Substitutions in a minibinder against the protease Prp

The target is the ribosomal processing cysteine protease Prp from Vallitalea.

Target sequence: MIAVNVFTSNEIINGFELSGHAGYSEYGKDIVCAALSVLTINAINSIENFTDDLYDCSTDEQIGYMSFKILDKVSDESHLLLKSMILGIESMIEEYGSDYITLDIKEV

Starting binder sequence: SSSRSQRILEGEKEEPIEDLKPAIEDRVADGMSPEDAYRQIRDDLPALAGEDNPVVQETLRALRPHADELARQ

The two are predicted to dock like this:
Amino acid sequence: MIAVNVFTSNEIINGFELSGHAGYSEYGKDIVCAALSVLTINAINSIENFTDDLYDCSTDEQIGYMSFKILDKVSDESHLLLKSMILGIESMIEEYGSDYITLDIKEV
Amino acid sequence: SSSRSQRILEGEKEEPIEDLKPAIEDRVADGMSPEDAYRQIRDDLPALAGEDNPVVQETLRALRPHADELARQ
């Protein structure tokens, strides 16, 4: 089970975290894990390449944990990129990953 | 918290290839040909992560040589 937590402040997405990504792989789960990584990496790369927003991205491989947080103001572009990522994750959960991924939106 | 403000090193991002090389190897160990294992991932990954996602195409391109090497064994 991979848990995705998305963080909002005043309805603006400012970050997310993944946990459980380093659990053992089963058939089906291995491709779903890779797809989740693809979606999150594309969003981070897009924010890095297309915006000037400052961010922190850190990992703890021992517990399969990753976090991404925009440190100051969230640009309109970064917000849209994060919304696009979440849409992709929601579509994946709805169709393929309901047993493998949970997604929660949390106001901070 | 040990979070730092700044861009992080690229090596700290998890790459999808690290999940998929073992996925091919596991399928081959179960008796699937390397070509069939690659084809399954080529078909499934874009369906899950988006067919137009550039990381999907980068990942599939990087995965192909691994599948080819397994086919030579």
């Amino acid at each position: 089970m991979i848990a995705v937590n998305v963080f909002t402040s005043n309805e603006i997405i400012n970050g997310f975290e993944l946990s459980g990504h380093a659990g053992y792989s089963e058939y089906g789960k291995d491709i779903v894990c890779a797809a989740l990584s693809v979606l999150t990496i594309n969003a981070i790369n897009s924010i890095e390449n297309f915006t000037d927003d400052l961010y922190d991205c850190s990992t703890d491989e021992q517990i399969g944990y990753m976090s991404f947080k925009i440190l100051d103001k969230v640009s309109d572009e970064s917000h849209l990129l994060l919304k696009s990522m979440i849409l992709g994750i929601e579509s994946m959960i709805e169709e393929y990953g309901s047993d493998y991924i949970t997604l929660d939106i949390k106001e901070v | 918290s040990s979070s730092r403000s700044q861009r992080i090193l690229e090596g700290e991002k998890e790459e999808p290839i690290e999940d998929l090389k073992p996925a091919i190897e596991d399928r081959v160990a179960d008796g699937m040909s390397p070509e069939d294992a690659y084809r399954q991932i080529r078909d499934d990954l874009p369906a899950l992560a988006g067919e137009d996602n550039p990381v999907v195409q980068e990942t599939l391109r990087a995965l192909r040589p691994h599948a080819d090497e397994l086919a030579r064994q």

All structures here are computed, and the effects on binding are estimates drawn from them, untested by experiment.

Next to the starting design, our first incumbent, the D30T mutant is predicted to bind about equally well. The binder's aspartate, in helix 1, hydrogen-bonds to target Y27 and rests against it, whereas threonine finds no lasting partner. The pose shifts and binder V56 meets target V38, so the lost bond may be either dispensable or compensated. The aspartate stays.

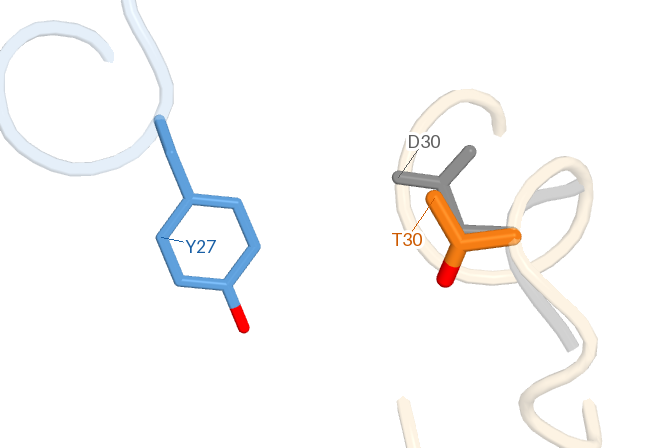
D30T beside target Y27, with the old side chain gray, the new one orange and the target residue blue. The close-ups each come from a single predicted structure, whose polar contacts are dashed; the text counts only contacts that most of the models share.

In the modelled complex, A49M binds less favorably than the incumbent. This helix 2 alanine sits against target A35 and V38, and with methionine the binder cannot be placed reliably. Probably the space fits a methyl group and little more, though an uncertain structure cannot establish that. Alanine is retained.

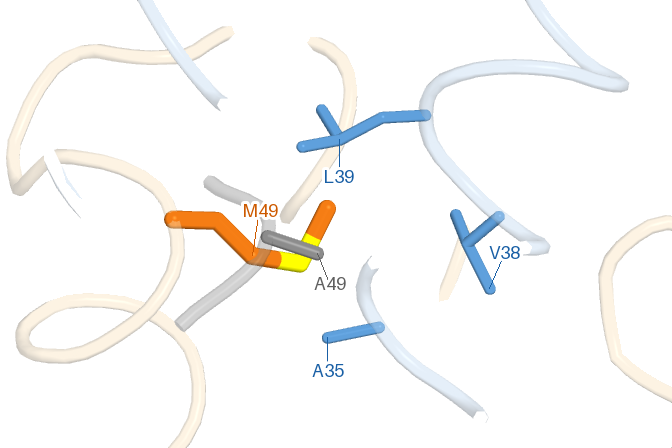
A49M with target A35, V38 and L39.

For P46S, the predicted change in binding is an increase. Neither residue at this helix 2 position touches the target consistently, so direct contacts do not explain it. The binder resettles, bringing its V56 onto target V38, while its K13 leaves target I44 and its D19 and L45 leave target A34. Removing a proline may let the helix seat itself more comfortably. P46S is carried forward.

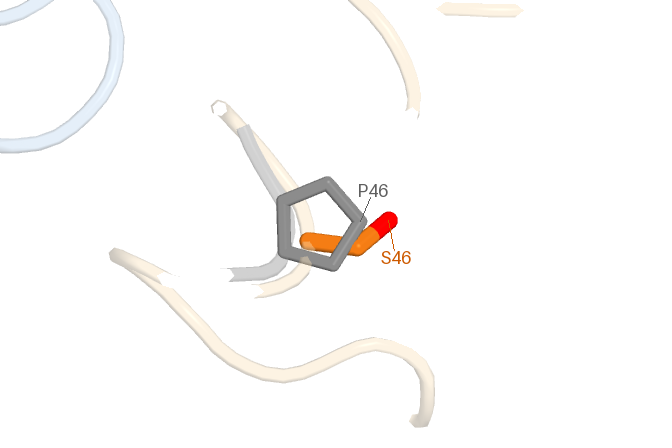
P46S, with no target residue near enough to draw.

With D44M built in, the binder is expected to be a looser partner than the incumbent. Aspartate and methionine both lean on target I31 from helix 2, so the longer, greasier side chain finds no additional partner. The contacts give no clear reason for the loss, and the substitution is dropped.

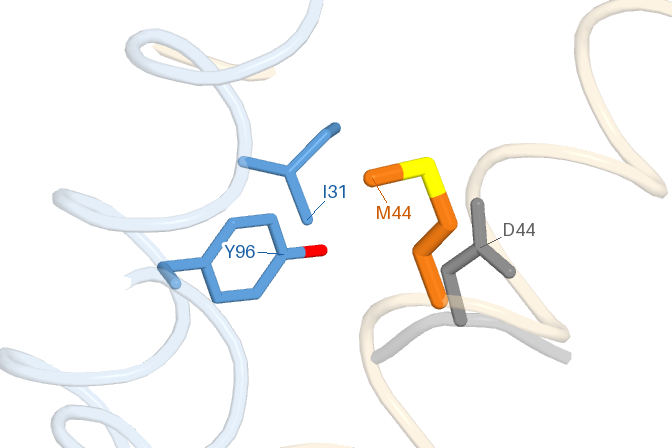
D44M with target I31 and Y96.

In this binder, A23N reduces predicted binding. The helix 1 alanine only grazes target D30 and I31; asparagine presses on both and hydrogen-bonds to the backbone of target Y27. Binder D26 and L45 gain contacts too, but the salt bridge from binder R27 to target D30 breaks, and binder L20 and D44 come off target I31. That rearrangement may cost more than the new bond returns. The incumbent stands.

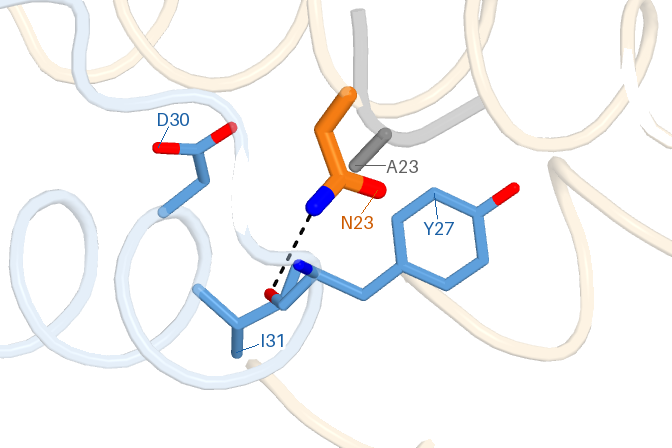
A23N with target Y27, D30 and I31.

For S5Q, computed binding stays roughly level. The serine, early in helix 1, has no persistent contact in this pose, while glutamine reaches target Y55, lying against it and hydrogen-bonding to its backbone. Ordering a flexible polar side chain and stripping away its water may cancel the benefit. Serine remains.

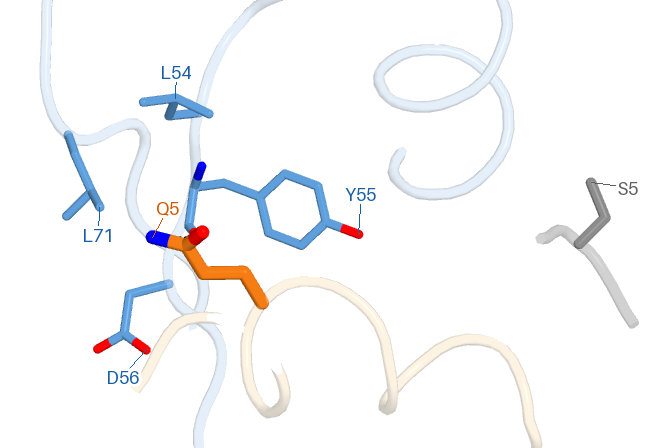
S5Q with target L54, Y55, D56 and L71, the old binder superposed on the new pose.

Compared with the incumbent, the P16L mutant is predicted to bind far better. Proline, in the middle of helix 1, touches target A34, S37, V38 and I41, and leucine keeps only A34 and S37. Binder L20 also leaves target I31, but the binder's N-terminus now docks: S1 meets target Y55, and S5 lies against target C57 and hydrogen-bonds to its backbone. Proline lacks the amide hydrogen a regular helix needs, so replacing it plausibly lets helix 1 reach this target strand. P16L joins P46S in the incumbent.

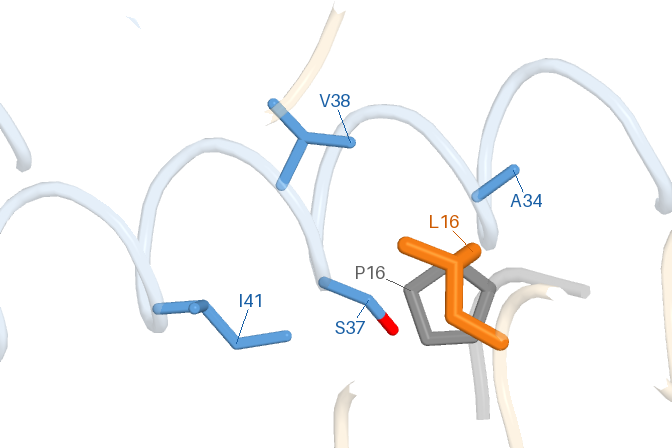
P16L with target A34, S37, V38 and I41.

Modelled with the target, D44A binds about as favorably as the incumbent. Alanine still touches target I31, although binder L45 loses target V38. The carboxylate seems unnecessary at this stage, which suggests that methionine's earlier trouble came from something other than lost charge, perhaps bulk. D44 is kept.

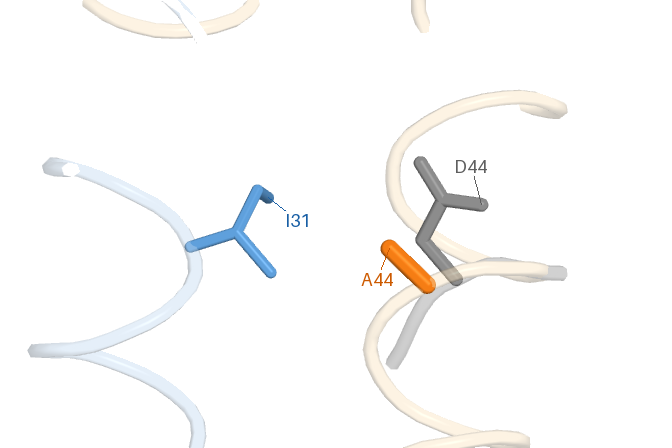
D44A with target I31.

The computed effect of S1V is a decrease in binding. The binder's terminal serine rests on target Y55; valine keeps that contact and adds target E48, while binder D19 parts from target Y24. A nonpolar group may be a poor neighbor for the glutamate, but the cause is not obvious. Valine is not adopted.

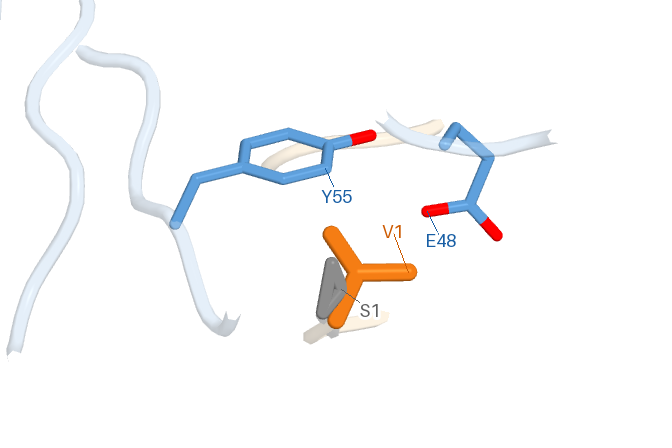
S1V with target E48 and Y55.

Given L16Y, the binder is expected to be an essentially unchanged partner. Tyrosine adds target V38 and I41 to leucine's A34 and S37. Binder L20 regains target I31, but binder E12, D19 and L45 lose target I41, Y24 and A34, respectively. That such different side chains perform alike supports the idea that removing proline was what mattered here. Leucine stays.

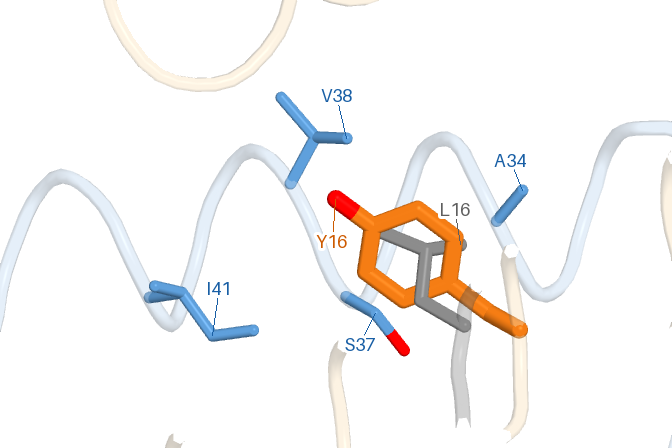
L16Y with target A34, S37, V38 and I41.

V55W sharply reduces predicted binding. From helix 3, valine nestles against target V38, I41 and N42. Tryptophan gives up V38 and extends to target N45, and binder L45 loses V38 as well. New contacts from binder Q6, L9 and A49 do not compensate. The indole is probably too large to preserve the close fit around target V38, and valine is retained.

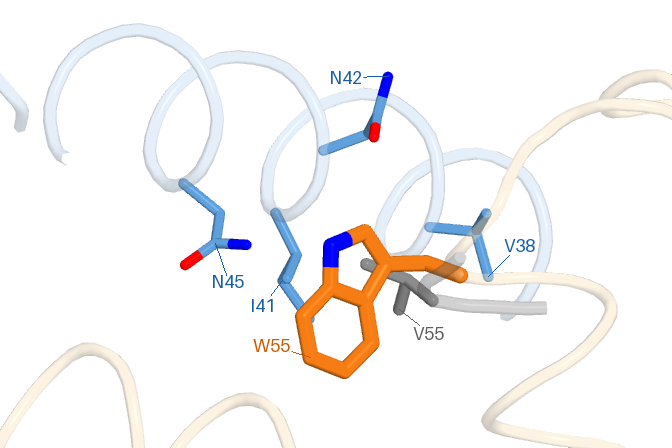
V55W with target V38, I41, N42 and N45.

With L20W, computed binding goes steeply downward. Leucine in helix 1 lies against target A34, and the tryptophan mutant yields no trustworthy arrangement of the complex. A small target residue lets helices approach closely, so a bulky ring may wedge them apart. The incumbent is unchanged.

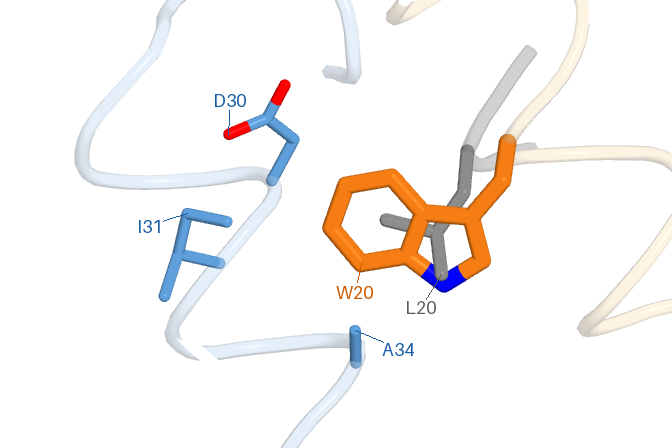
L20W with target D30, I31 and A34.

Beside the incumbent, the L9Y mutant is predicted to bind far worse. This helix 1 leucine covers target I41 and I44, a good aliphatic match, while tyrosine trades I44 for target N45. Binder S1 leaves target Y55, and binder S5 abandons target C57 for a hydrogen bond to Y55. The ring seems to fit the patch poorly and unseat the N-terminus, so L9 stays.

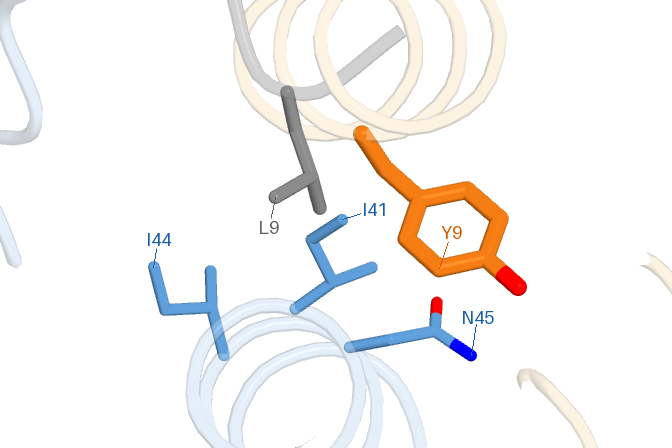
L9Y with target I41, I44 and N45.

In the computed complex, K13I binds much less favorably than the incumbent. Both side chains touch target I41 from helix 1, so the local contact explains little. Farther away, binder S5 loses its hold on target C57, hydrogen bond included, and binder I8 leaves target S58. A beta-branched residue may alter how the helix lies and lift its end from the strand. Lysine is kept.

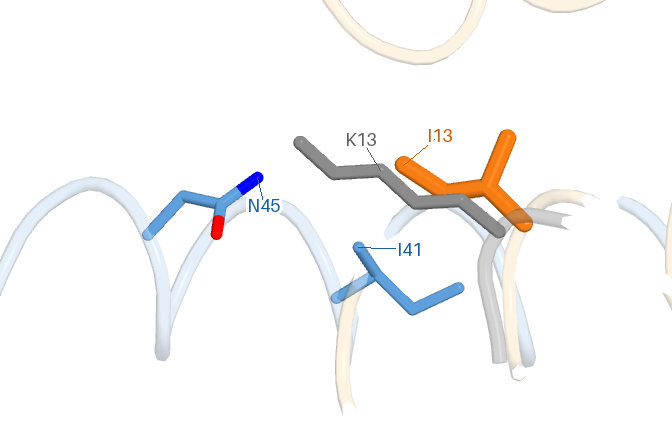
K13I with target I41 and N45.

The predicted change for L9S is a large decrease in binding. Serine hydrogen-bonds to target N45 but surrenders leucine's contacts with target I41 and I44, and binder S1 and S5 again lose target Y55 and C57. A larger and a smaller residue thus fail similarly, suggesting that leucine's nonpolar shape helps anchor this end of the helix. L9 again remains.

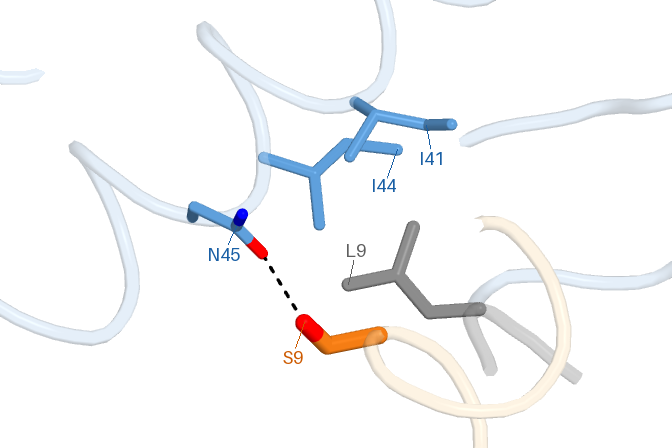
L9S with target I41, I44 and N45.

If L48I is introduced, the target is expected to find the binder about as tight a partner as before. Leucine in helix 2 touches target I31, A35, M92 and Y96, and isoleucine keeps all but I31. Binder D19 and L45 also lose target Y24 and V38. This hydrophobic patch apparently accepts either isomer, and the incumbent keeps leucine.

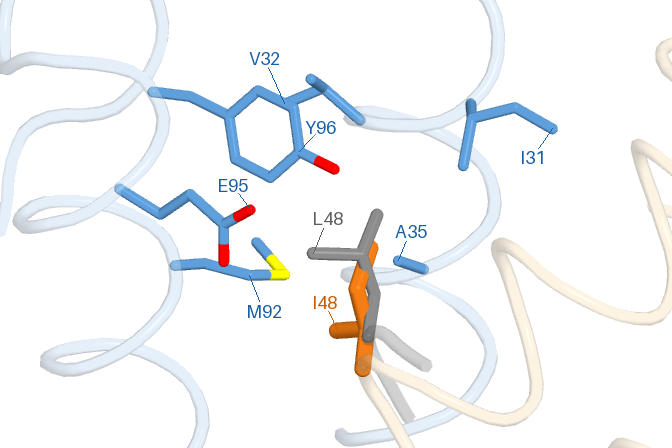
L48I with target I31, V32, A35, M92, E95 and Y96.

In this binder, A23T boosts predicted binding. Alanine simply rests on target D30, whereas threonine hydrogen-bonds to it and lies against target Y27. That tyrosine also gains hydrogen bonds with binder D44 and the backbone of binder Q40. These gains seem to outweigh losing the salt bridge from binder R27 to target D30 and the contact of binder D19 with target Y24. Asparagine, in an earlier background, also broke that bridge, but threonine's shorter reach may suit the site better. A23T is carried forward.

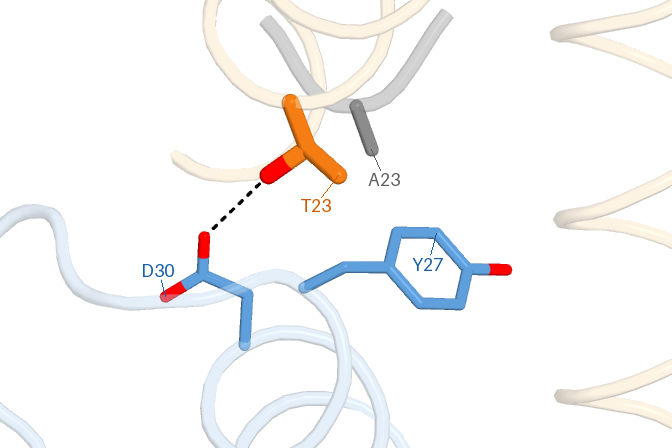
A23T with target Y27 and D30.

The best design overall combines P16L, A23T and P46S. It is predicted to bind far better than the start, and its interface is modelled with confidence.

Final binder sequence: SSSRSQRILEGEKEELIEDLKPTIEDRVADGMSPEDAYRQIRDDLSALAGEDNPVVQETLRALRPHADELARQ

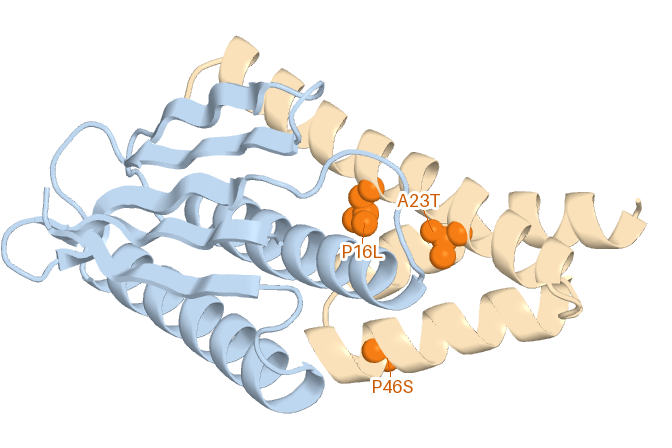
The final complex, with the target pale blue, the binder pale orange and the substituted side chains as orange spheres.

For this target, the predictions favor modestly sized aliphatic side chains along the target helix running from I31 to I44. Binder L9 covers target I41 and I44, binder L16 and L20 meet target A34, and binder L45, A49 and V55 surround target V38. Binder position 48 reaches target M92 and Y96 with either leucine or isoleucine, and position 16 also accepts tyrosine.

At the edges they favor small polar residues: binder S1 and S5 against the target strand from Y55 to C57, and binder T23 beside target Y27 and D30. Keeping binder L9 and K13 appears to preserve the strand contacts. In the binder, they disfavor proline at helical positions 16 and 46, tryptophan at 20 and 55, methionine at 44 and 49, valine at 1 and asparagine at 23. An extra contact alone is no assurance of better predicted binding; what seems to count is whether the rest of the interface stays seated.